A binder for acetyl-CoA decarbonylase/synthase complex subunit epsilon 1 of Archaeoglobus fulgidus faces a chemically mixed surface. At the site studied here, a helix and its neighbouring loops place hydrophobic side chains among lysines and arginines, so nonpolar surface has to be covered without leaving charges stripped of both water and partners.

Target sequence: MMEMAVAKEEKFPTAKRFDIADIQVSREATAVKPKVVANMIKRAKRPLLVTGGQLLKDEKLVEFAVKFAEKGIPIAATAGSSKPLIERGIKPVSKTYTLHQITQFLQDEEFQGFDGNGNYDTVIFLGFLPYYLSRMLSSLKHFSKITTIAIDEFYQPHAKFSFTNLTKDRELYYSMLQEVLDNL

Starting minibinder, 87 residues: QDELHEALKAADLSPLEFLRRLLAAASSPEEERVVRKMMQTLEENGFAKYENDDADKAADVLMAIVFSLDDEDYEIFLRLAKRFFSQ

The two are predicted to dock like this:
């Protein structure tokens, strides 16, 4: 079974058609399937899940975040996402910061993690609007060695690894999140 | 994981060329099987034909292939890779 997805042909309406666009495509995230994501998490030394405000708008995302936490993955909750997690008995590893603040911590080579045990090597993102997250992922790619994995329904070209674009099939998206969990 | 990614990036080889050299370094049928499985995964995902000048992207592609391996094949790969990079 193929564990990698090929998503390089997605076209943004304003995308350029010249050789420069080809160079930009070659630097975009590698699309990966759920089993690869699960193995990246399992084999990480210091994984972290960062949750965003879309958890306030989709109860299924809260349920998935809870399941990730139950598998032992620490959660840094941004925006209002801490509230639904705390209500379900999940204690985020940090106080609530903005995504921008989290990104600044992760890029700081002296950051010792929210638990004092060292910075994170693998950071997974769930529950963000695509344009806000994309800017932060670009920053992490340029200013850190962190393996970034985007598991929202929107393909994230500035992550290192991302799901393919799943916006047209919500049930497939949820099944892919469940498949990551089933392989943890 | 960071060590493997940095070693792959520093090698500055295309994914296919790296796997060819790894295959040549394989010293057992099980090592050969794992490397050939990785080459098949690379080909099935269409990456074997890419001329990728970005060492960071090539390393990411290779890491995705490494993480497609089950635990047993992953350990075989790690031992072979450790020997390969120590030469």

All structures and outcomes described here were predicted computationally, and none was checked by experiment. At each step, a script mutated the running best binder and the variant was compared with it. Three-letter names denote target residues unless assigned to the binder.

## Step 1: positions 68 and 69

Serine 68, which grazed Val36, was changed to histidine, and leucine 69, whose backbone hydrogen-bonded to Arg43, to glutamine. Predicted binding was weaker. The backbone bond survived, and the histidine reached Asp19, Ile20 and Lys35 in a shifted pose. The larger residue may have displaced the binder, though either mutation could be responsible.

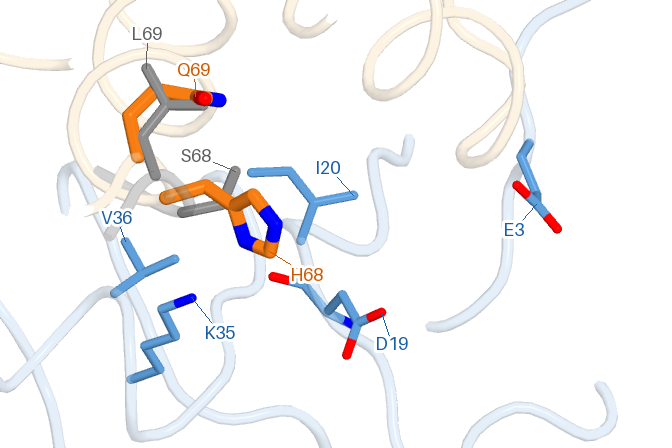
Serine 68 to histidine and leucine 69 to glutamine near Asp19, Ile20 and Lys35, with old side chains gray, new ones orange and target residues blue. Each close-up shows one of several predicted models, with close polar atoms joined by dashes; the discussion ignores those that don't recur across predictions.

## Step 2: positions 47 and 68

Phenylalanine 47, a loop residue without lasting target contact, went to tyrosine, and serine 68, beside Val36, to alanine. The variant came out ahead in the prediction and became the running best. The pose shifted: the tyrosine lay against Thr30 and hydrogen-bonded to the Ala31 backbone, while the binder's Ala64 met Phe161. The added hydroxyl plausibly anchored the loop, although alanine 68, which only brushed Lys35 and Val36, may have contributed.

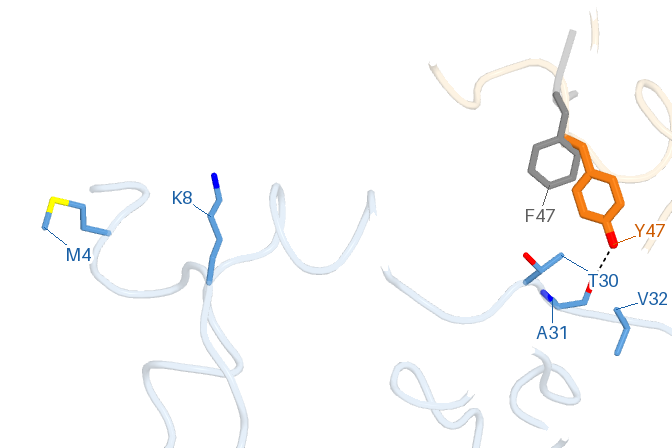
Phenylalanine 47 to tyrosine, with Thr30, Ala31 and Val32.

## Step 3: positions 1 and 67

Glutamine 1, marginally touching Lys45, was mutated to alanine, and phenylalanine 67, which rested on Asn39, Met40 and Arg43 from helix 4, to valine. Predicted binding was greatly reduced. Valine contacted Val36, Asn39 and Met40 but held Arg43 only through a backbone hydrogen bond, suggesting that it was too short to cover the arginine.

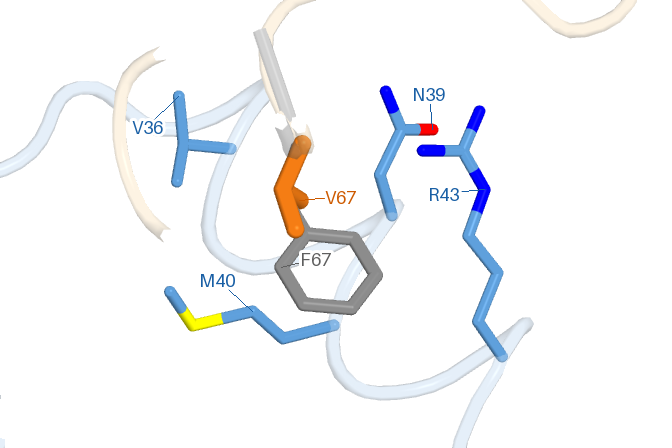
Phenylalanine 67 to valine, with Val36, Asn39, Met40 and Arg43.

## Step 4: positions 1, 12 and 54

Three loop residues changed: glutamine 1 to serine, and aspartates 12 and 54 to glycine. Position 1 had skimmed Lys45 and position 54 Ser26 and Arg27, while position 12 had no regular partner. The modelled interaction got stronger, and all three were kept. The serine merely grazed Asp121 and neither glycine engaged the target, so the contacts did not explain the gain.

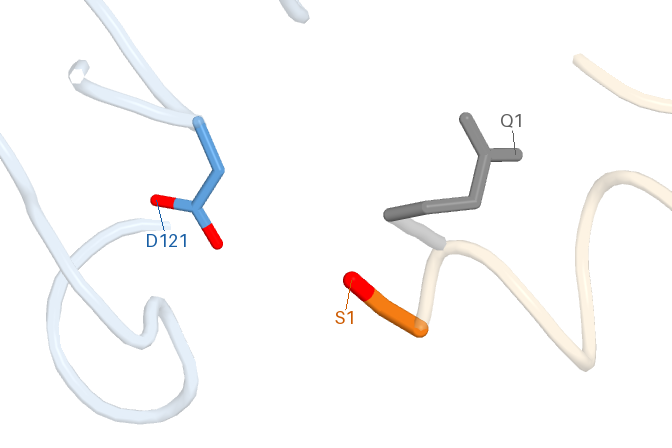
Glutamine 1 to serine near Asp121, with the old binder overlaid on the new pose.

## Step 5: positions 67 and 70

Phenylalanine 67, lying across Asn39, Met40 and Arg43, was changed to glutamine, and aspartate 70, at the edge of Arg43, to asparagine. Predicted binding was essentially unchanged, and the running best stood. Glutamine still covered Asn39 and Met40 and hydrogen-bonded to Arg43, which perhaps compensated for the missing ring.

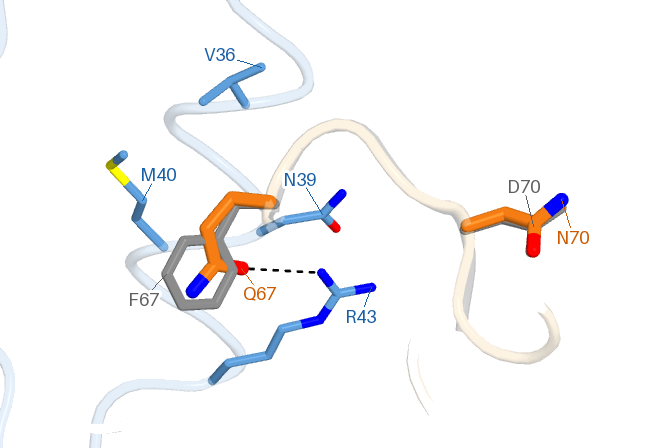
Phenylalanine 67 to glutamine and aspartate 70 to asparagine, with Asn39, Met40 and Arg43.

## Step 6: positions 41, 60 and 61

Threonine 41, off the interface, and valine 61, just touching Thr30, both went to isoleucine, while aspartate 60, against Phe161, went to asparagine. This set came out behind in the prediction. Asparagine stayed on Phe161, but the binder's Ala64 left that ring and its Lys57 lost a hydrogen bond to Thr30. Removing a negative charge near Lys160, or adding bulk at position 61, may have unsettled helix 4.

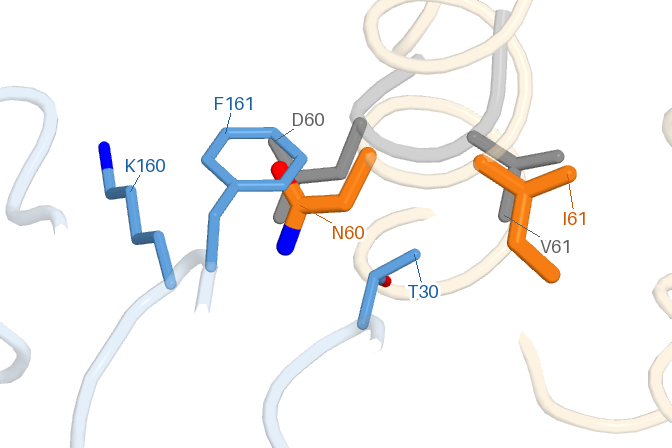
Aspartate 60 to asparagine and valine 61 to isoleucine, with Thr30, Lys160 and Phe161.

## Step 7: positions 54, 56 and 67

Glycine 54 to proline and aspartate 56 to glutamate altered residues lacking stable contacts, while phenylalanine 67 to methionine altered the one covering Asn39, Met40 and Arg43. Predicted binding was slightly improved, and all three were carried forward. Methionine preserved the ring's contacts, and glutamate lightly touched Arg27 and Lys160. A flexible nonpolar chain may fit this patch well, and proline may stiffen the loop, but their effects were not separated.

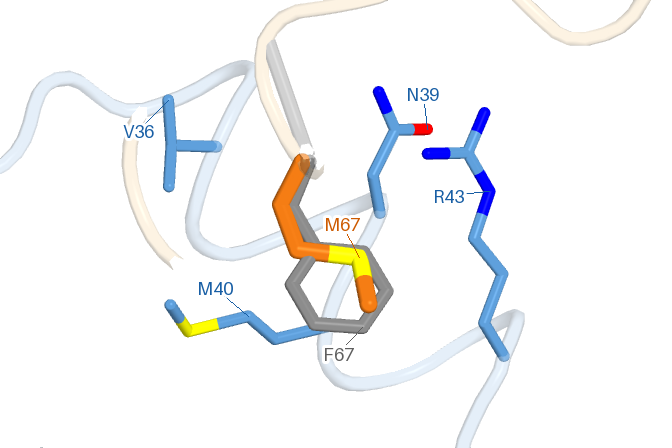
Phenylalanine 67 to methionine, with Asn39, Met40 and Arg43.

## Step 8: positions 49, 56 and 70

Lysine 49, without a steady partner, was changed to glutamate; glutamate 56, near Arg27 and Lys160, to aspartate; and aspartate 70, grazing Lys35 and Arg43, to tryptophan. The modelled interaction got weaker. The new acids formed salt bridges with Arg17 and Arg27, respectively, and tryptophan leaned on Lys35. However, the binder's Leu69 lost its backbone bond to Asn39, possibly disturbed by its bulky new neighbour.

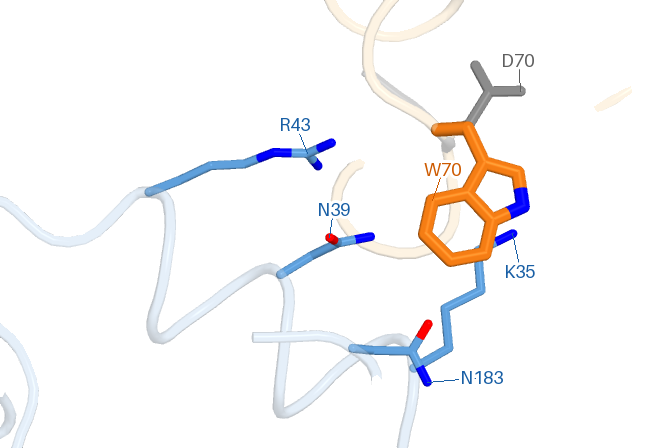
Aspartate 70 to tryptophan, with Lys35, Asn39 and Arg43.

## Step 9: positions 1 and 5

Serine 1, in glancing contact with Lys45 and Asp121, and histidine 5, similarly close to Lys160, were both mutated to tyrosine. The pair was predicted to weaken binding. Tyrosine 1 only skimmed Met40, Arg43 and Thr147, and tyrosine 5 found no partner. The bond from the binder's Leu69 to Asn39 was again lost, perhaps outweighing contacts gained elsewhere.

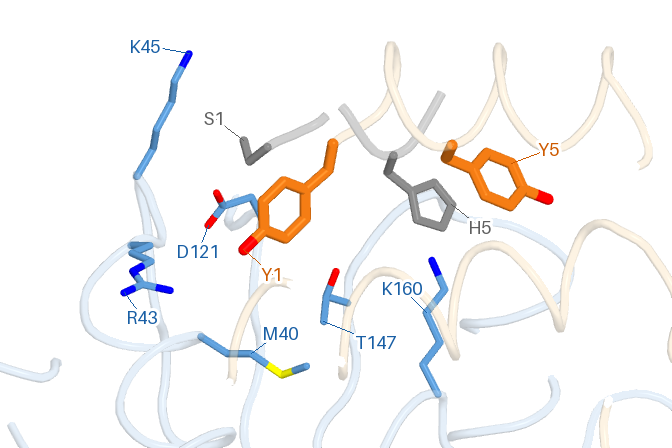
Serine 1 and histidine 5 to tyrosine, with Met40, Arg43, Lys45, Asp121 and Lys160.

## Step 10: positions 1, 67 and 68

Serine 1, near Lys45 and Asp121, went to glycine; methionine 67, on Asn39, Met40 and Arg43, to histidine; and alanine 68, brushing the same target helix, to serine. The variant came out about level in the prediction and was not kept. Histidine lay against Met40 and Arg43 and hydrogen-bonded to the latter, which may have offset lost packing on Asn39.

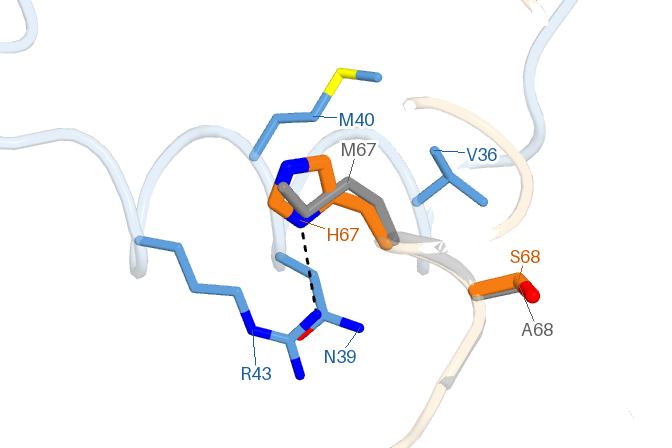
Methionine 67 to histidine and alanine 68 to serine, with Val36, Asn39, Met40 and Arg43.

## Step 11: positions 45 and 54

Asparagine 45 in helix 3, which scarcely reached Lys33, was changed to tyrosine, and proline 54, free of steady contacts, to glycine. Predicted binding stayed much the same, and neither was retained. The tyrosine settled against Lys33, but this peripheral contact apparently added little, unless a looser loop cancelled it.

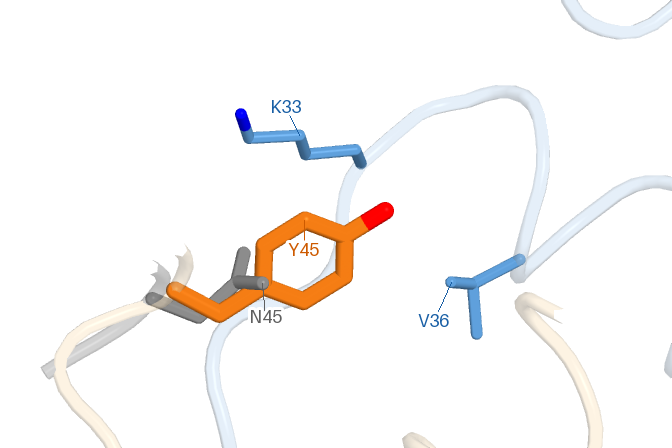
Asparagine 45 to tyrosine, with Lys33 and Val36.

## Step 12: positions 52, 60 and 67

The mutations were asparagine 52 to aspartate, away from the target; aspartate 60 to asparagine, against Lys160 and Phe161; and methionine 67 to histidine, against Asn39, Met40 and Arg43. Predicted binding was reduced. Histidine behaved as in step 10, whereas asparagine 60 kept Phe161 but lost Lys160. Because histidine had been tolerated before, the missing charge at position 60 seemed the likelier cause.

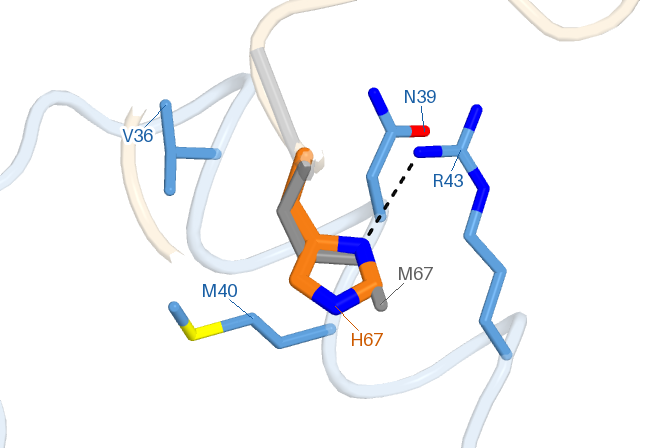
Methionine 67 to histidine, with Asn39, Met40 and Arg43.

## Step 13: positions 1 and 60

Serine 1, at the fringe of Lys45 and Asp121, was mutated to tryptophan, and aspartate 60, on Lys160 and Phe161, to isoleucine. The variant came out far behind in the prediction. Tryptophan made no lasting contact, while isoleucine touched both of the aspartate's partners. Packing alone probably could not replace a carboxylate beside the lysine.

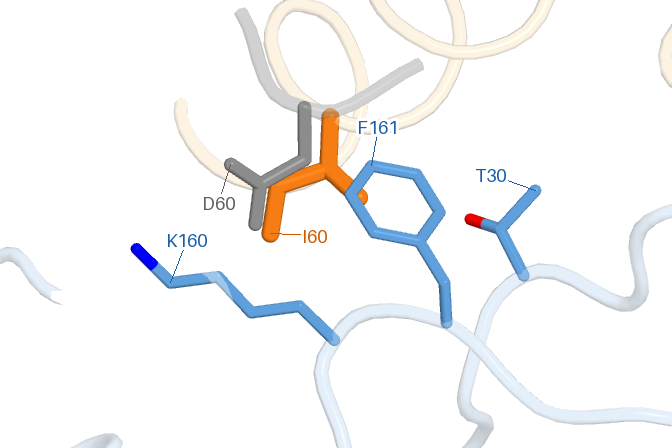
Aspartate 60 to isoleucine, with Thr30, Lys160 and Phe161.

## Step 14: positions 63 and 67

In helix 4, methionine 63, lightly touching Met40 and Phe161, went to tryptophan, and methionine 67, spanning Asn39, Met40 and Arg43, to lysine. The modelled interaction got much weaker. Lysine retained the packing but brought a positive charge next to Arg43, and tryptophan pressed on Phe161. Repulsion was a likely cause, although crowding by the indole could not be excluded.

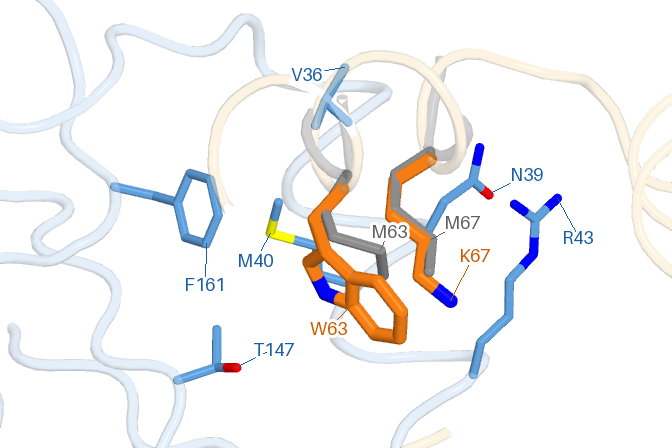
Methionine 67 to lysine and methionine 63 to tryptophan, with Met40, Arg43 and Phe161.

## Step 15: positions 50, 53 and 54

Tyrosine 50, hydrogen-bonded to Glu28, was changed to aspartate; aspartate 53, resting on Ser26, to alanine; and the unengaged proline 54 to glycine. Predicted binding was about unchanged, so the running best remained. The Glu28 bond disappeared, while alanine stayed on Ser26 and added a backbone hydrogen bond to it. Gains and losses may have balanced.

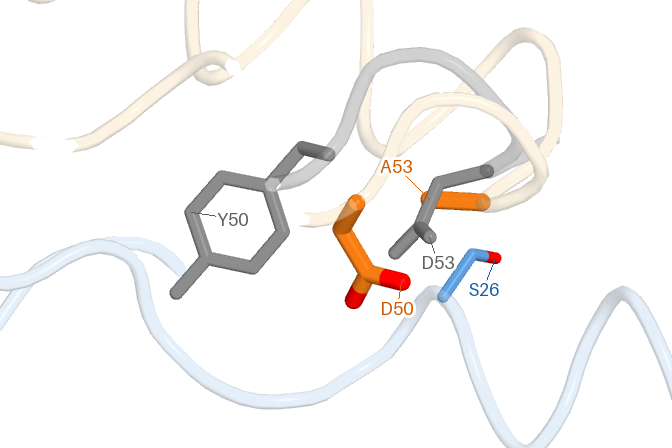
Aspartate 53 to alanine and tyrosine 50 to aspartate near Ser26, with the old binder overlaid on the new pose.

## Step 16: positions 54, 60 and 69

Proline 54, without a partner, went to tyrosine; aspartate 60, on Lys160 and Phe161, to glutamate; and leucine 69, backbone-bonded to Asn39 and Arg43, to aspartate. Together they were predicted to weaken binding. Positions 60 and 69 kept their contacts and the tyrosine gained Ser26, leaving no clear explanation at the mutated sites. Glutamate may have been too long, or leucine may have supported the binder's own fold.

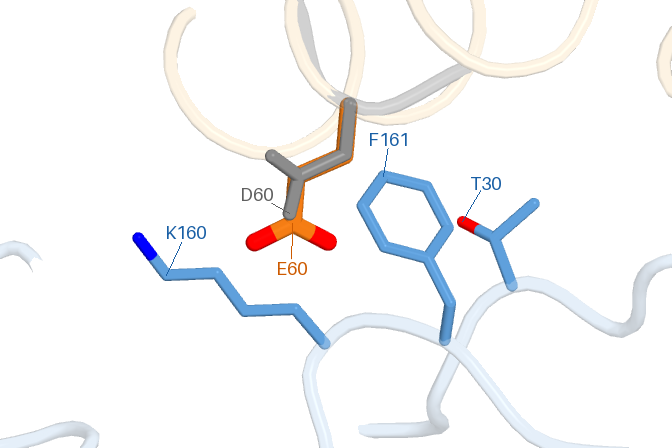
Aspartate 60 to glutamate near Lys160 and Phe161, with the old binder overlaid on the new pose.

## Step 17: positions 56, 66 and 71

Glutamate 56, near Arg27 and Lys160, was mutated to aspartate; valine 66, grazing Arg43, to tyrosine; and aspartate 71, salt-bridged to Arg43 from helix 5, to glutamine. The modelled interaction was about as strong as before, and the mutations were not adopted. Glutamine hydrogen-bonded to Arg43, suggesting that a neutral partner could serve here, while the other two residues made little or no contact.

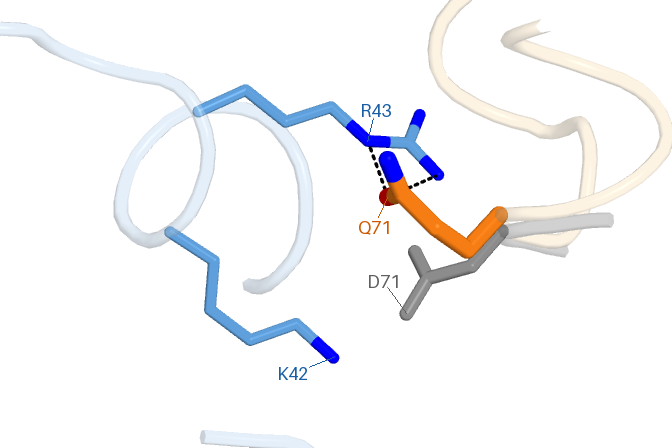
Aspartate 71 to glutamine, with Lys42 and Arg43.

## What the predictions favored

The overall best was the design from step 7, which came out far ahead of the start in the prediction. This binder differed from the start in carrying Ser1, Gly12, Tyr47, Pro54, Glu56, Met67 and Ala68, and its interface was modelled with confidence.

Final sequence: SDELHEALKAAGLSPLEFLRRLLAAASSPEEERVVRKMMQTLEENGYAKYENDPAEKAADVLMAIVMALDDEDYEIFLRLAKRFFSQ

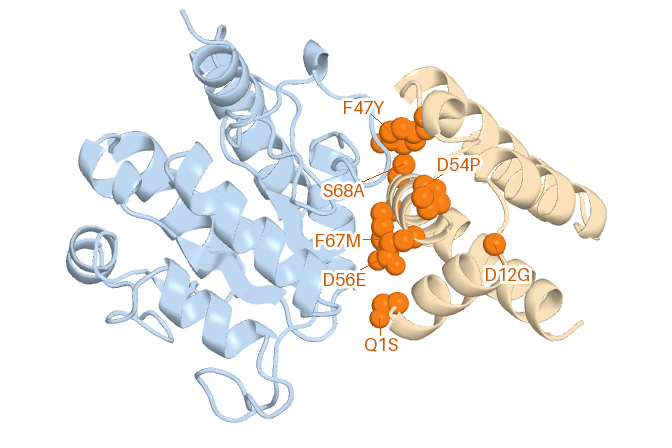
The final complex, with the target pale blue, the binder pale orange and side chains that differ from the start as orange spheres.

Helix 4 and its flanking segments carried the interface. Along the target loop from Ser26 to Ala31, the predictions favored hydrogen-bonding side chains, notably the binder's Tyr47 and Lys57, while its Tyr50 and Asp53 appeared replaceable. Beside Lys160 and Phe161 they favored aspartate at position 60, with the binder's Ala64 against the ring. Every variant replacing that aspartate fell behind, although each also carried other mutations.

On the target helix, the predictions favored a side chain at position 67 long enough to reach Met40 and Arg43 and without positive charge: methionine or phenylalanine, with glutamine and histidine tolerated. A small residue suited position 68. Arg43 was further held by the binder's Leu69 backbone, its Tyr74 and a hydrogen-bond acceptor at position 71. The predictions argued against valine or lysine at position 67 and, more tentatively, against large aromatic residues at positions 1 and 70. Extra peripheral contacts, even salt bridges, did not reliably strengthen predicted binding.